Mutating a minibinder against a Flavobacterium DUF3137 protein

The target is a DUF3137 domain-containing protein from Flavobacterium.

Target sequence: MKNQINIWQEFAKEAGGTFKEGYSWRSDSTEIEYKNWKIIFDNFTVWSGKYSSKTTRVIAPVALSNNFKFEIYREGFIRKIEKIFGAQDVEIGYPEFDKAFTIKSNNEFKIKTLLRNKEIRNLIESQNEINLQISDQKGIWEEKLPENEYELAYFMDGEIRSLDTLKSLLHLFKLLLDQLHQINSNN

Starting binder sequence: NMTESELRNEIAQYAEELAAEYPSPKSEKRLEKYLKALRKAKSKEQLEAIGSYLNQSSDLWERLAKQ

Folding the sequences together gives this model.
């Protein structure tokens, strides 16, 4: 019988979400509803050559009426998860942020608009490790999602054991979803 | 604790169930890819990674069948 505290069960209770119990190779998860979006926190196993490792994932499906994609990760970090970037590096005009992070996007105007929000920048800067993206592909074979369907995603190597860190990521996702909705409605 | 054989079979069964629930040419191709990946896997860790990917993208089967 389990005697350990389950972080996803604990976070679901604290954040008012739903705990989904996993099984063996299926991760436990926390699902949180925010307005018309669902934010899912879980883990998955990444295989890289001879070794596998556990990764933390936060995702939210989001509807966008245009082809807006981006990826943000700390400068010098090596990504483990295959991502489609197909886009150029962007500098957003905040020198310390531009030095600390690599920003790739297919829409310079929209990514600059998103990152003009100081609270978003602060929450991104507060993460020790971060890979944050919007993609229209999912799965290990990067299958294209249906038209206008995208996924806002965060990845970190390892497991998160801090509720404060999970609350910070939840706050970041709520702000991002609100801003994406606003940006999508204006264009 | 599951054996490699048990783990491989459970993951394959889940993929087969998804394909059956959301029948389409894309689902059939996706099932074939998972079954091939499971046959090639050489360790419990590789099998767990394949299962993890299957589980975390299981919504794709429904979403893509609607195309």
């Amino acid at each position: 019988m389990k005697n350990q505290i389950n972080i996803w069960q604990e976070f679901a209770k604290e954040a008012g979400g739903t705990f989904k119990e996993g099984y063996s190779w299926r991760s436990d998860s926390t699902e949180i509803e925010y307005k018309n979006w669902k934010i899912i926190f879980d883990n998955f196993t990444v295989w890289s050559g001879k070794y596998s490792s556990k990764t933390t994932r936060v995702i939210a499906p989001v509807a966008l009426s245009n082809n807006f994609k981006f990826e943000i990760y700390r400068e010098g970090f090596i990504r483990k998860i295959e991502k489609i970037f197909g886009a150029q590096d962007v500098e957003i005009g905040y020198p310390e942020f531009d030095k600390a992070f690599t920003i790739k996007s297919n829409n310079e105007f929209k990514i600059k608009t998103l990152l003009r929000n100081k609270e978003i920048r602060n929450l991104i800067e507060s993460q020790n490790e971060i890979n944050l993206q919007i993609s229209d592909q999912k799965g290990i074979w990067e299958e294209k999602l249906p038209e206008n369907e995208y996924e806002l995603a965060y990845f970190m190597d390892g497991e998160i054991r801090s509720l404060d860190t999970l609350k910070s990521l939840l706050h970041l996702f709520k702000l991002l979803l609100d801003q994406l909705h606003q940006i999508n409605s204006n264009n | 604790n599951m054996t490699e054989s048990e783990l491989r079979n459970e993951i394959a069964q889940y993929a087969e169930e998804l394909a059956a629930e959301y029948p389409s040419p894309k689902s059939e191709k996706r099932l074939e890819k998972y079954l091939k990946a499971l046959r090639k896997a050489k360790s419990k860790e590789q099998l767990e990674a394949i299962g993890s990917y299957l589980n975390q993208s299981s919504d794709l089967w429904e979403r893509l069948a609607k195309q």

Every structure and every effect on binding described here is a computational prediction, not a measurement.

The first mutant is S52→W + Q67→M. In the starting binder, S52 on helix 3 lies against target F44 and T45 and hydrogen-bonds to the T45 backbone, while the terminal Q67 touches target P146. Predicted affinity falls sharply, so the starting design remains the running best. The mutant cannot be placed reliably on the target. Tryptophan may be too bulky for a site so near the target's strand, though either mutation could be responsible.

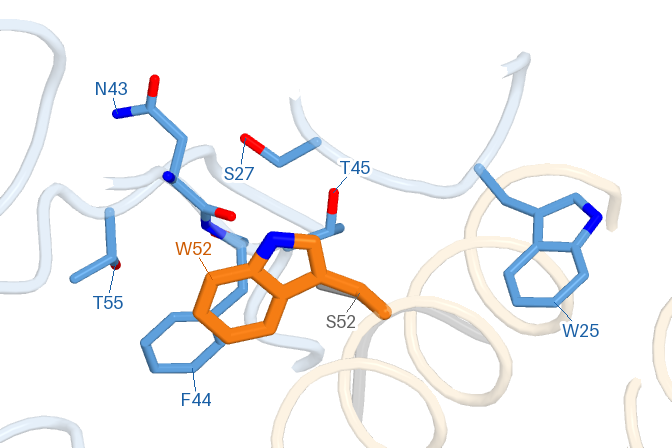
S52→W overlaid on the earlier pose, with the old side chain gray, the new one orange and target residues, including F44 and T45, blue. Here and below, any dashes link polar atoms that lie close in one sampled model; the text counts only contacts that most of the models share.

S57→N changes a helix 3 serine that rests against target K138. In silico, affinity improves over the running best, and the mutation is carried forward. The asparagine hydrogen-bonds to K138 and also reaches target G139, while binder E45 gains contact with target W47. The longer amide side chain probably spans a gap to this loop that serine cannot.

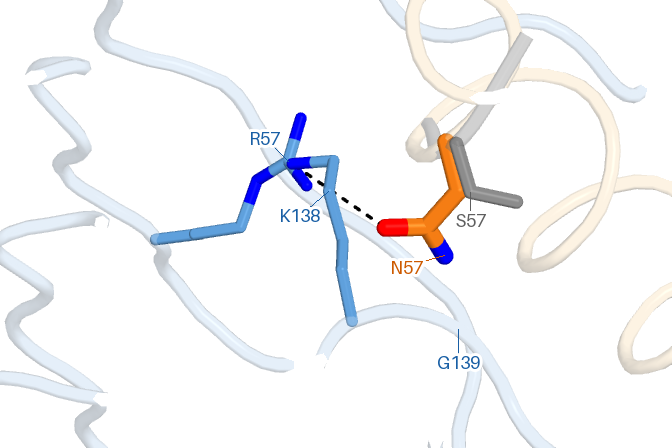
S57→N with target R57, K138 and G139.

L64→W replaces a leucine near the end of helix 3 that nestles against target E143, L145 and P146. The computed effect on binding is strongly unfavorable, and leucine stays. No dependable model of the complex emerges. This target loop plausibly has room for a medium aliphatic side chain but not a rigid double ring.

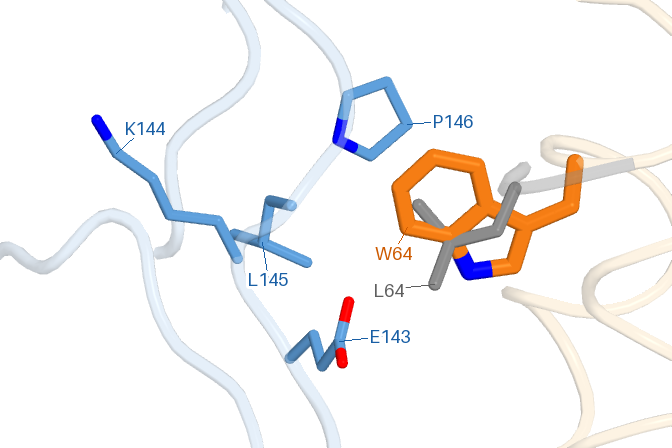
L64→W with target E143, K144, L145 and P146.

E45→M + Y53→V alters helix 3, where binder E45 touches target W47 and S52, and binder Y53 lies against target F44 and I140. The binder ends up with far worse predicted binding, and both mutations are dropped. Its position on the target becomes uncertain. Valine may leave the hydrophobic patch uncovered, and it is a poor helix former, but its effect is not separated from the methionine's.

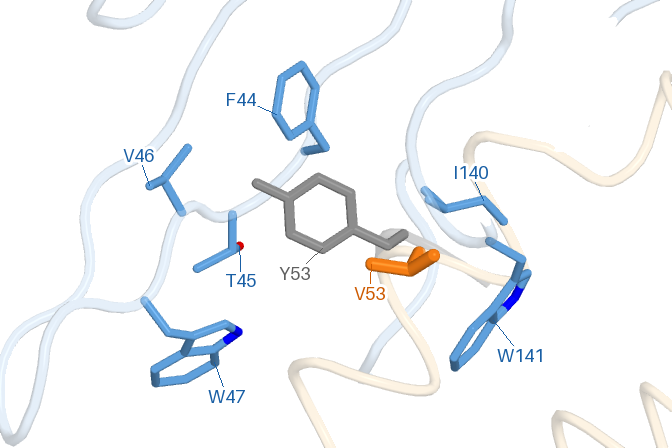
Y53→V with target F44, V46, I140 and their neighbors.

K33→E + Y34→V changes adjacent helix 2 residues that both lean on target W141. The pair leaves the design a much weaker binder in the prediction and is set aside. There is no trustworthy bound structure to inspect. A lysine's long chain and a tyrosine's ring both suit a tryptophan surface, so the shorter replacements may leave W141 poorly covered.

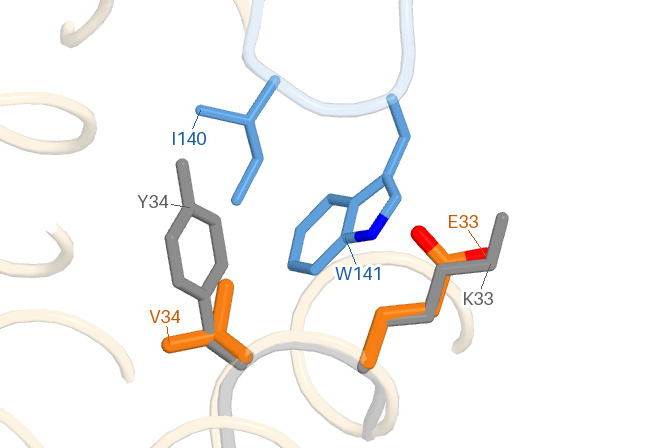
K33→E + Y34→V overlaid on the earlier pose, with target I140 and W141.

R30→N + K33→M also lies on helix 2, where binder R30 forms a salt bridge with target E143 and binder K33 touches target W141. Incorporating the pair is expected to reduce affinity greatly, so neither is kept. The modelled complex is too uncertain to show new contacts. Both mutations remove positive charge near an acidic residue, and the missing salt bridge is a plausible cause.

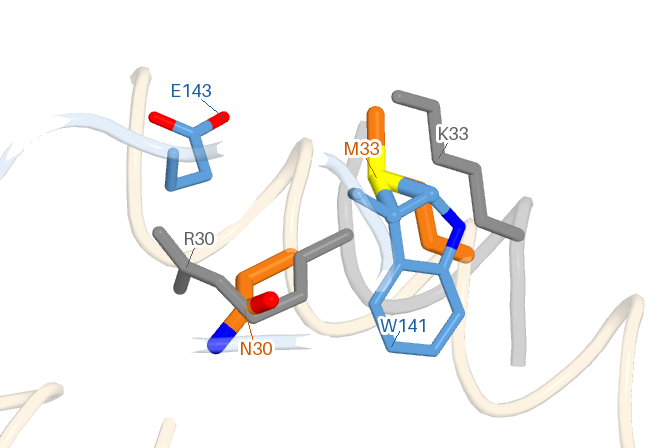
R30→N + K33→M with target W141 and E143.

N55→D + N57→S acts on helix 3. Binder N55 sits against target W25 and R26, while binder N57 hydrogen-bonds to target K138 and touches G139. Relative to the running best, predicted affinity decreases, and both asparagines stay. D55 adds a salt bridge to R26, but S57 loses the hydrogen bond and the G139 contact, and binder I50 replaces E45 against target W47. Undoing the earlier gain at position 57 probably costs more than any benefit from the new bridge.

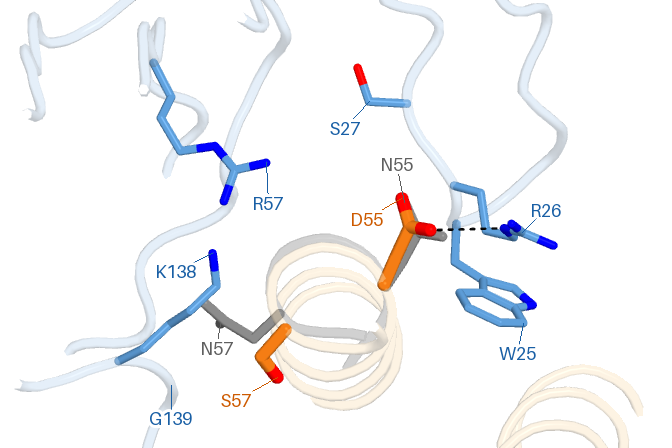
N55→D + N57→S with target W25, R26, K138 and G139.

R30→K + E48→N replaces the arginine paired with target E143 and a helix 3 glutamate that only grazes target T45. In silico, affinity declines steeply relative to the running best, and the mutant is discarded. It has no well-defined binding position. Lysine keeps the charge, so arginine's reach and broad hydrogen-bonding tip may matter, although asparagine at 48 could also weaken the helix.

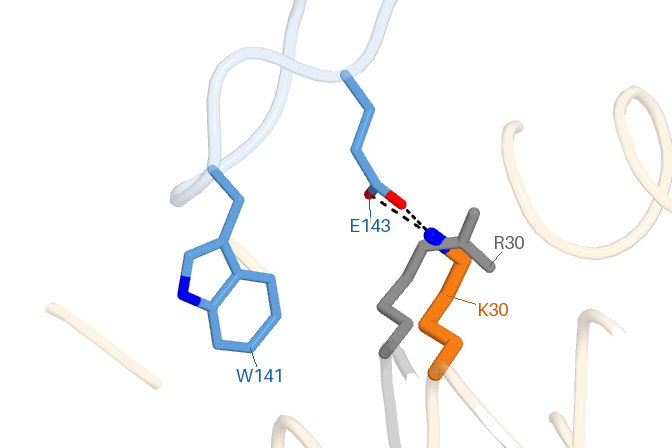
R30→K with target W141 and E143.

Q46→R + N55→R puts arginines on helix 3, where binder Q46 touches target W47 and binder N55 touches target W25 and R26. The predicted effect on binding is highly unfavorable, and the running best stands. The binder's placement is unreliable. Repulsion between the new R55 and target R26 is one possible reason, but R46 may contribute too.

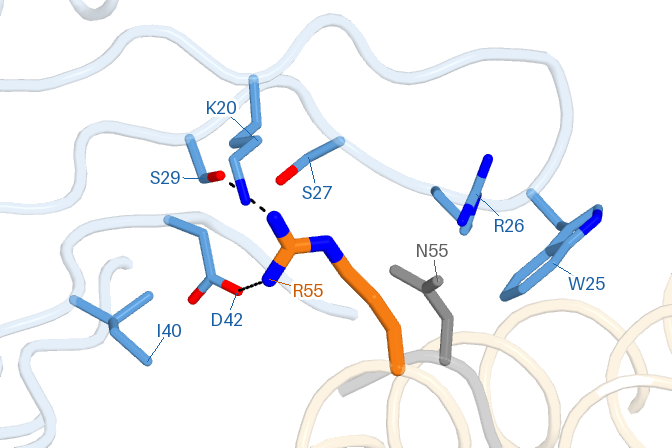
N55→R with target W25, R26, D42 and nearby residues.

N55→Y + Q56→S changes the same asparagine beside target W25 and R26, along with its neighbor. Binder Q56 contacts target D42, F44 and R57, with hydrogen bonds to R57 and the backbone of target N43. The binder ends up binding better in the prediction, and both mutations join the running best. Y55 lies against W25 and R26, while S56 keeps only the F44 contact and the hydrogen bond from its own backbone to R57. An aromatic ring may suit the flat tryptophan and arginine groups, and serine may relieve crowding, but neither mutation can be credited alone.

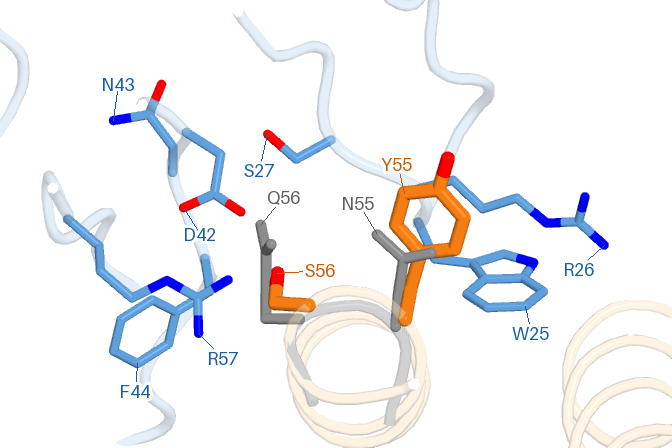
N55→Y + Q56→S with target W25, R26, D42, N43, F44 and R57.

E45→L + L60→E affects helix 3, where binder E45 meets target W47 and S52, and binder L60 meets target K138 and E143. This leaves the design a far weaker predicted binder, and it is not retained. No convincing complex is obtained. Glutamate at 60 could pair with K138, but it also gives up nonpolar packing and approaches the acidic E143. The leucine at 45 may share the blame.

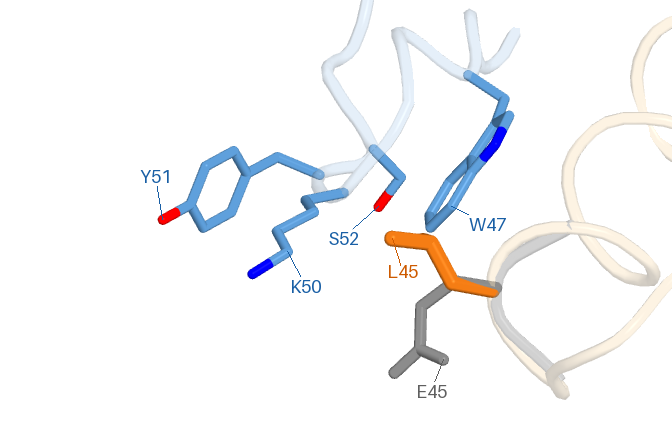
E45→L overlaid on the earlier pose, with target W47, K50, Y51 and S52.

E45→Q + Q46→R changes neighboring binder residues that both rest on target W47, with E45 also touching target S52. Incorporating them is predicted to reduce affinity, so they are left out. R46 still contacts W47, but Q45 only skims its former partners, and binder Y14 loses contact with target R26. Looser packing at the start of helix 3 may account for the decline.

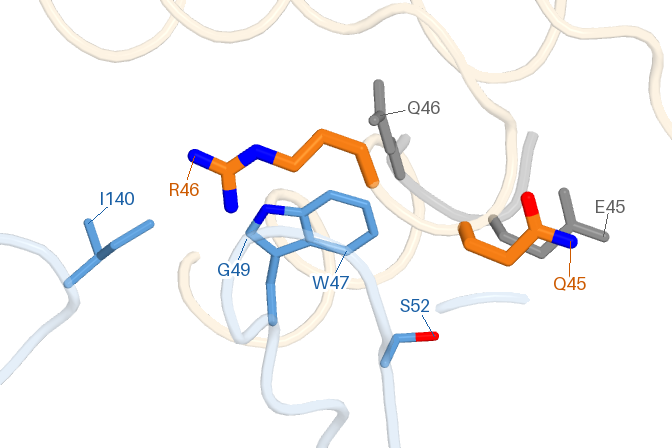
E45→Q + Q46→R with target W47, G49, S52 and I140.

Y55→E + Q67→M replaces the tyrosine against target W25 and R26 and the terminal glutamine against target P146. With the running best as reference, computed affinity drops a long way, and neither mutation is adopted. Both new residues keep those partners, but E55 sits near the like-charged target D42. Elsewhere, binder E45 loses target W47 and S52, and binder K66 gains a salt bridge with target E149. Repulsion and the loss of the ring at 55 are likely causes.

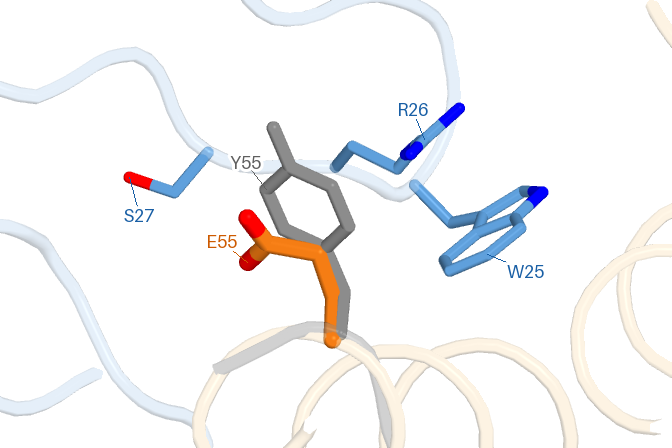
Y55→E with target W25, R26 and S27.

Y14→Q + L64→V combines distant sites. Binder Y14 on helix 1 touches target W25 and R26, and binder L64 touches target E143, L145 and P146. In silico, affinity falls far below that of the running best, which is unchanged. The bound arrangement is unresolved. Glutamine removes a ring beside W25, and valine may be too short for the loop that leucine fits, so either could be costly.

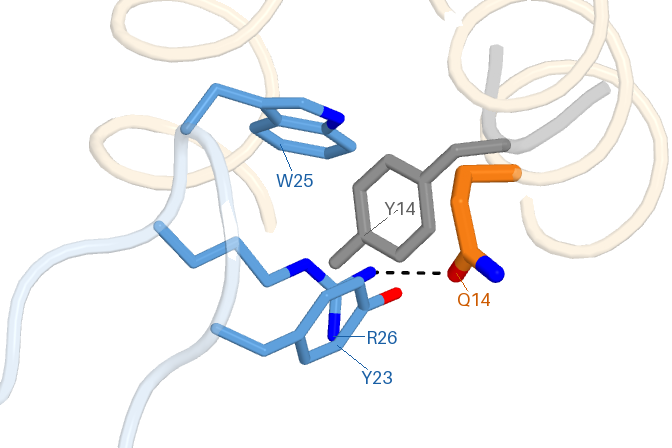
Y14→Q with target Y23, W25 and R26.

A49→S + Y53→F adds one hydroxyl to helix 3 and removes another. Binder A49 touches target T45, and binder Y53 touches target F44 and I140. The predicted effect on binding is favorable, and this mutant becomes the running best. S49 hydrogen-bonds to the target backbone at T45 and W47, while F53 keeps its partners and adds target V46. Binder Y14, E45 and S52 lose packing against target R26, S52 and T45, respectively. Serine probably satisfies exposed backbone groups and phenylalanine probably suits the nonpolar patch, though their separate contributions are unknown.

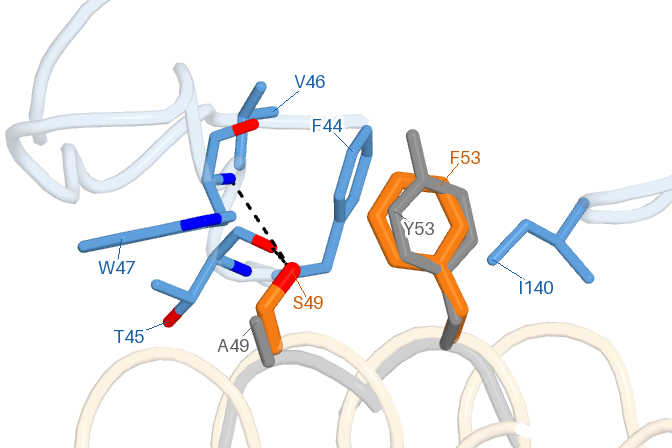
A49→S + Y53→F with target F44, T45, V46, W47 and I140.

Y14→F + S56→Q changes the tyrosine against target W25 and the serine whose backbone hydrogen-bonds to target R57. The binder ends up binding much worse in the model, so Y14 and S56 stay. F14 still touches W25, and Q56 contacts target D42, F44 and R57, adding hydrogen bonds to D42 and the backbone of target N43. However, binder F53 loses target V46 and binder L64 loses target L145. The local gains do not explain the result. Glutamine may nudge helix 3 out of position, though an effect of F14 is not excluded.

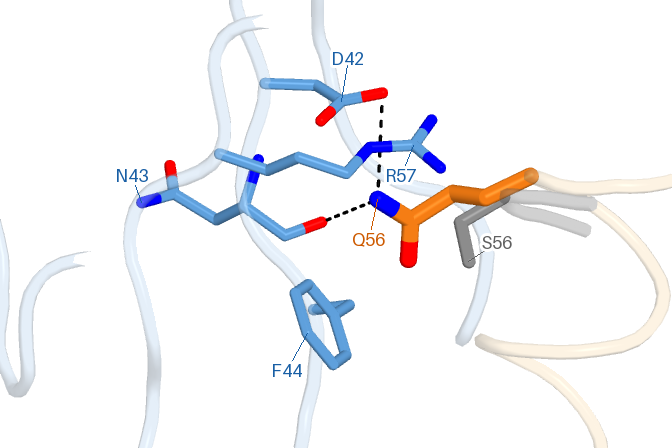
S56→Q with target D42, N43, F44 and R57.

E10→T + E45→L replaces a helix 1 glutamate that hydrogen-bonds to target W25 and the helix 3 glutamate beside target W47. Incorporating both is expected to cut affinity severely, and they are rejected. The prediction does not settle on a complex. Threonine may be too short to keep the hydrogen bond, and leucine may be a poor substitute at 45.

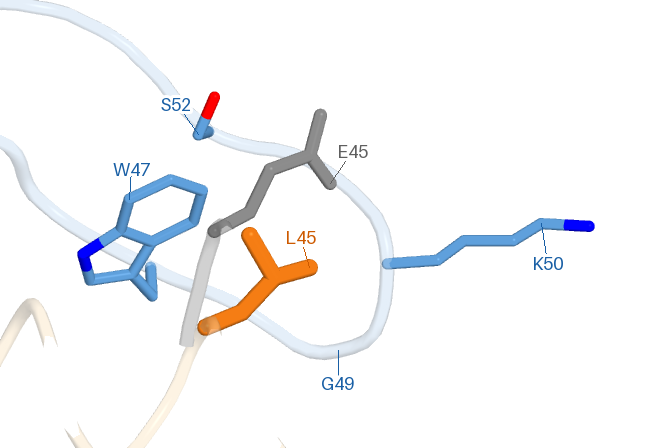
E45→L with target W47, G49, K50 and S52.

E10→M + S49→L replaces the glutamate bonded to target W25 and the serine bonded to the target backbone at T45 and W47. The pair leaves the design a much weaker binder by computation and is not carried forward. No credible binding geometry results. Neither new side chain can reproduce those hydrogen bonds, and leucine may crowd a site that accepts alanine and serine.

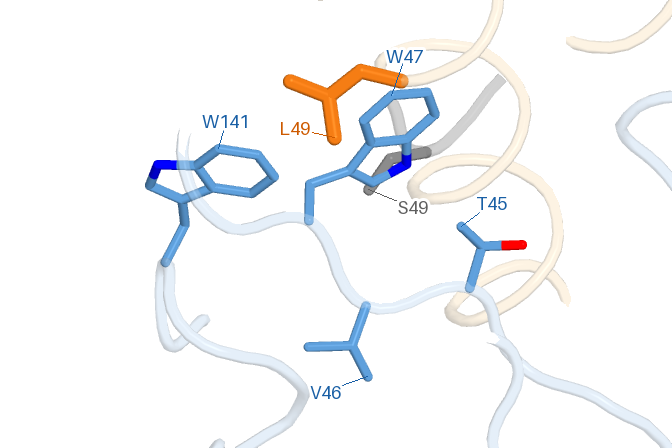
S49→L with target T45, V46, W47 and W141.

The best design overall carries A49→S + Y53→F + N55→Y + Q56→S + S57→N. Its predicted binding is far better than the starting design's, and its interface is modelled with confidence.

Final binder sequence: NMTESELRNEIAQYAEELAAEYPSPKSEKRLEKYLKALRKAKSKEQLESIGSFLYSNSDLWERLAKQ

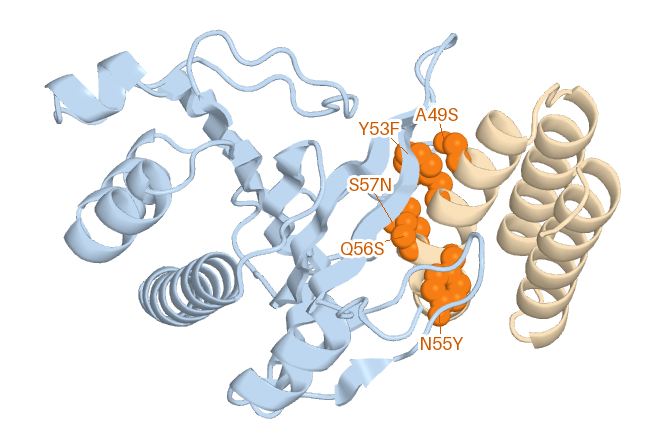
The final complex, with the target pale blue, the binder pale orange and the side chains that differ from the start as orange spheres.

The predictions favor a binder whose helix 3 fits closely along the target strand from F44 to W47. Small serines at binder positions 49 and 52 hydrogen-bond to that backbone, and serine appears preferable to glutamine at 56. Aromatic rings suit position 53, against target F44, V46 and I140, and position 55, against target W25 and R26. Asparagine at 57, beside target K138 and G139, is the only gain traced to a single mutation, and leucine at 64 suits the loop around target L145 and P146.

On the other helices, the favored design keeps binder E10 and Y14 at target W25, binder K33 and Y34 at target W141, and binder R30 paired with target E143. It also keeps binder E45 and Q46 at target W47. The predictions argue against bulk at 49, 52 or 64, charge at 55, acid at 60, loss of the rings at 14, 34 or 53, and replacement of R30 or E45. Apart from tryptophan at 64, these warnings come from paired mutations and are less certain for any one position.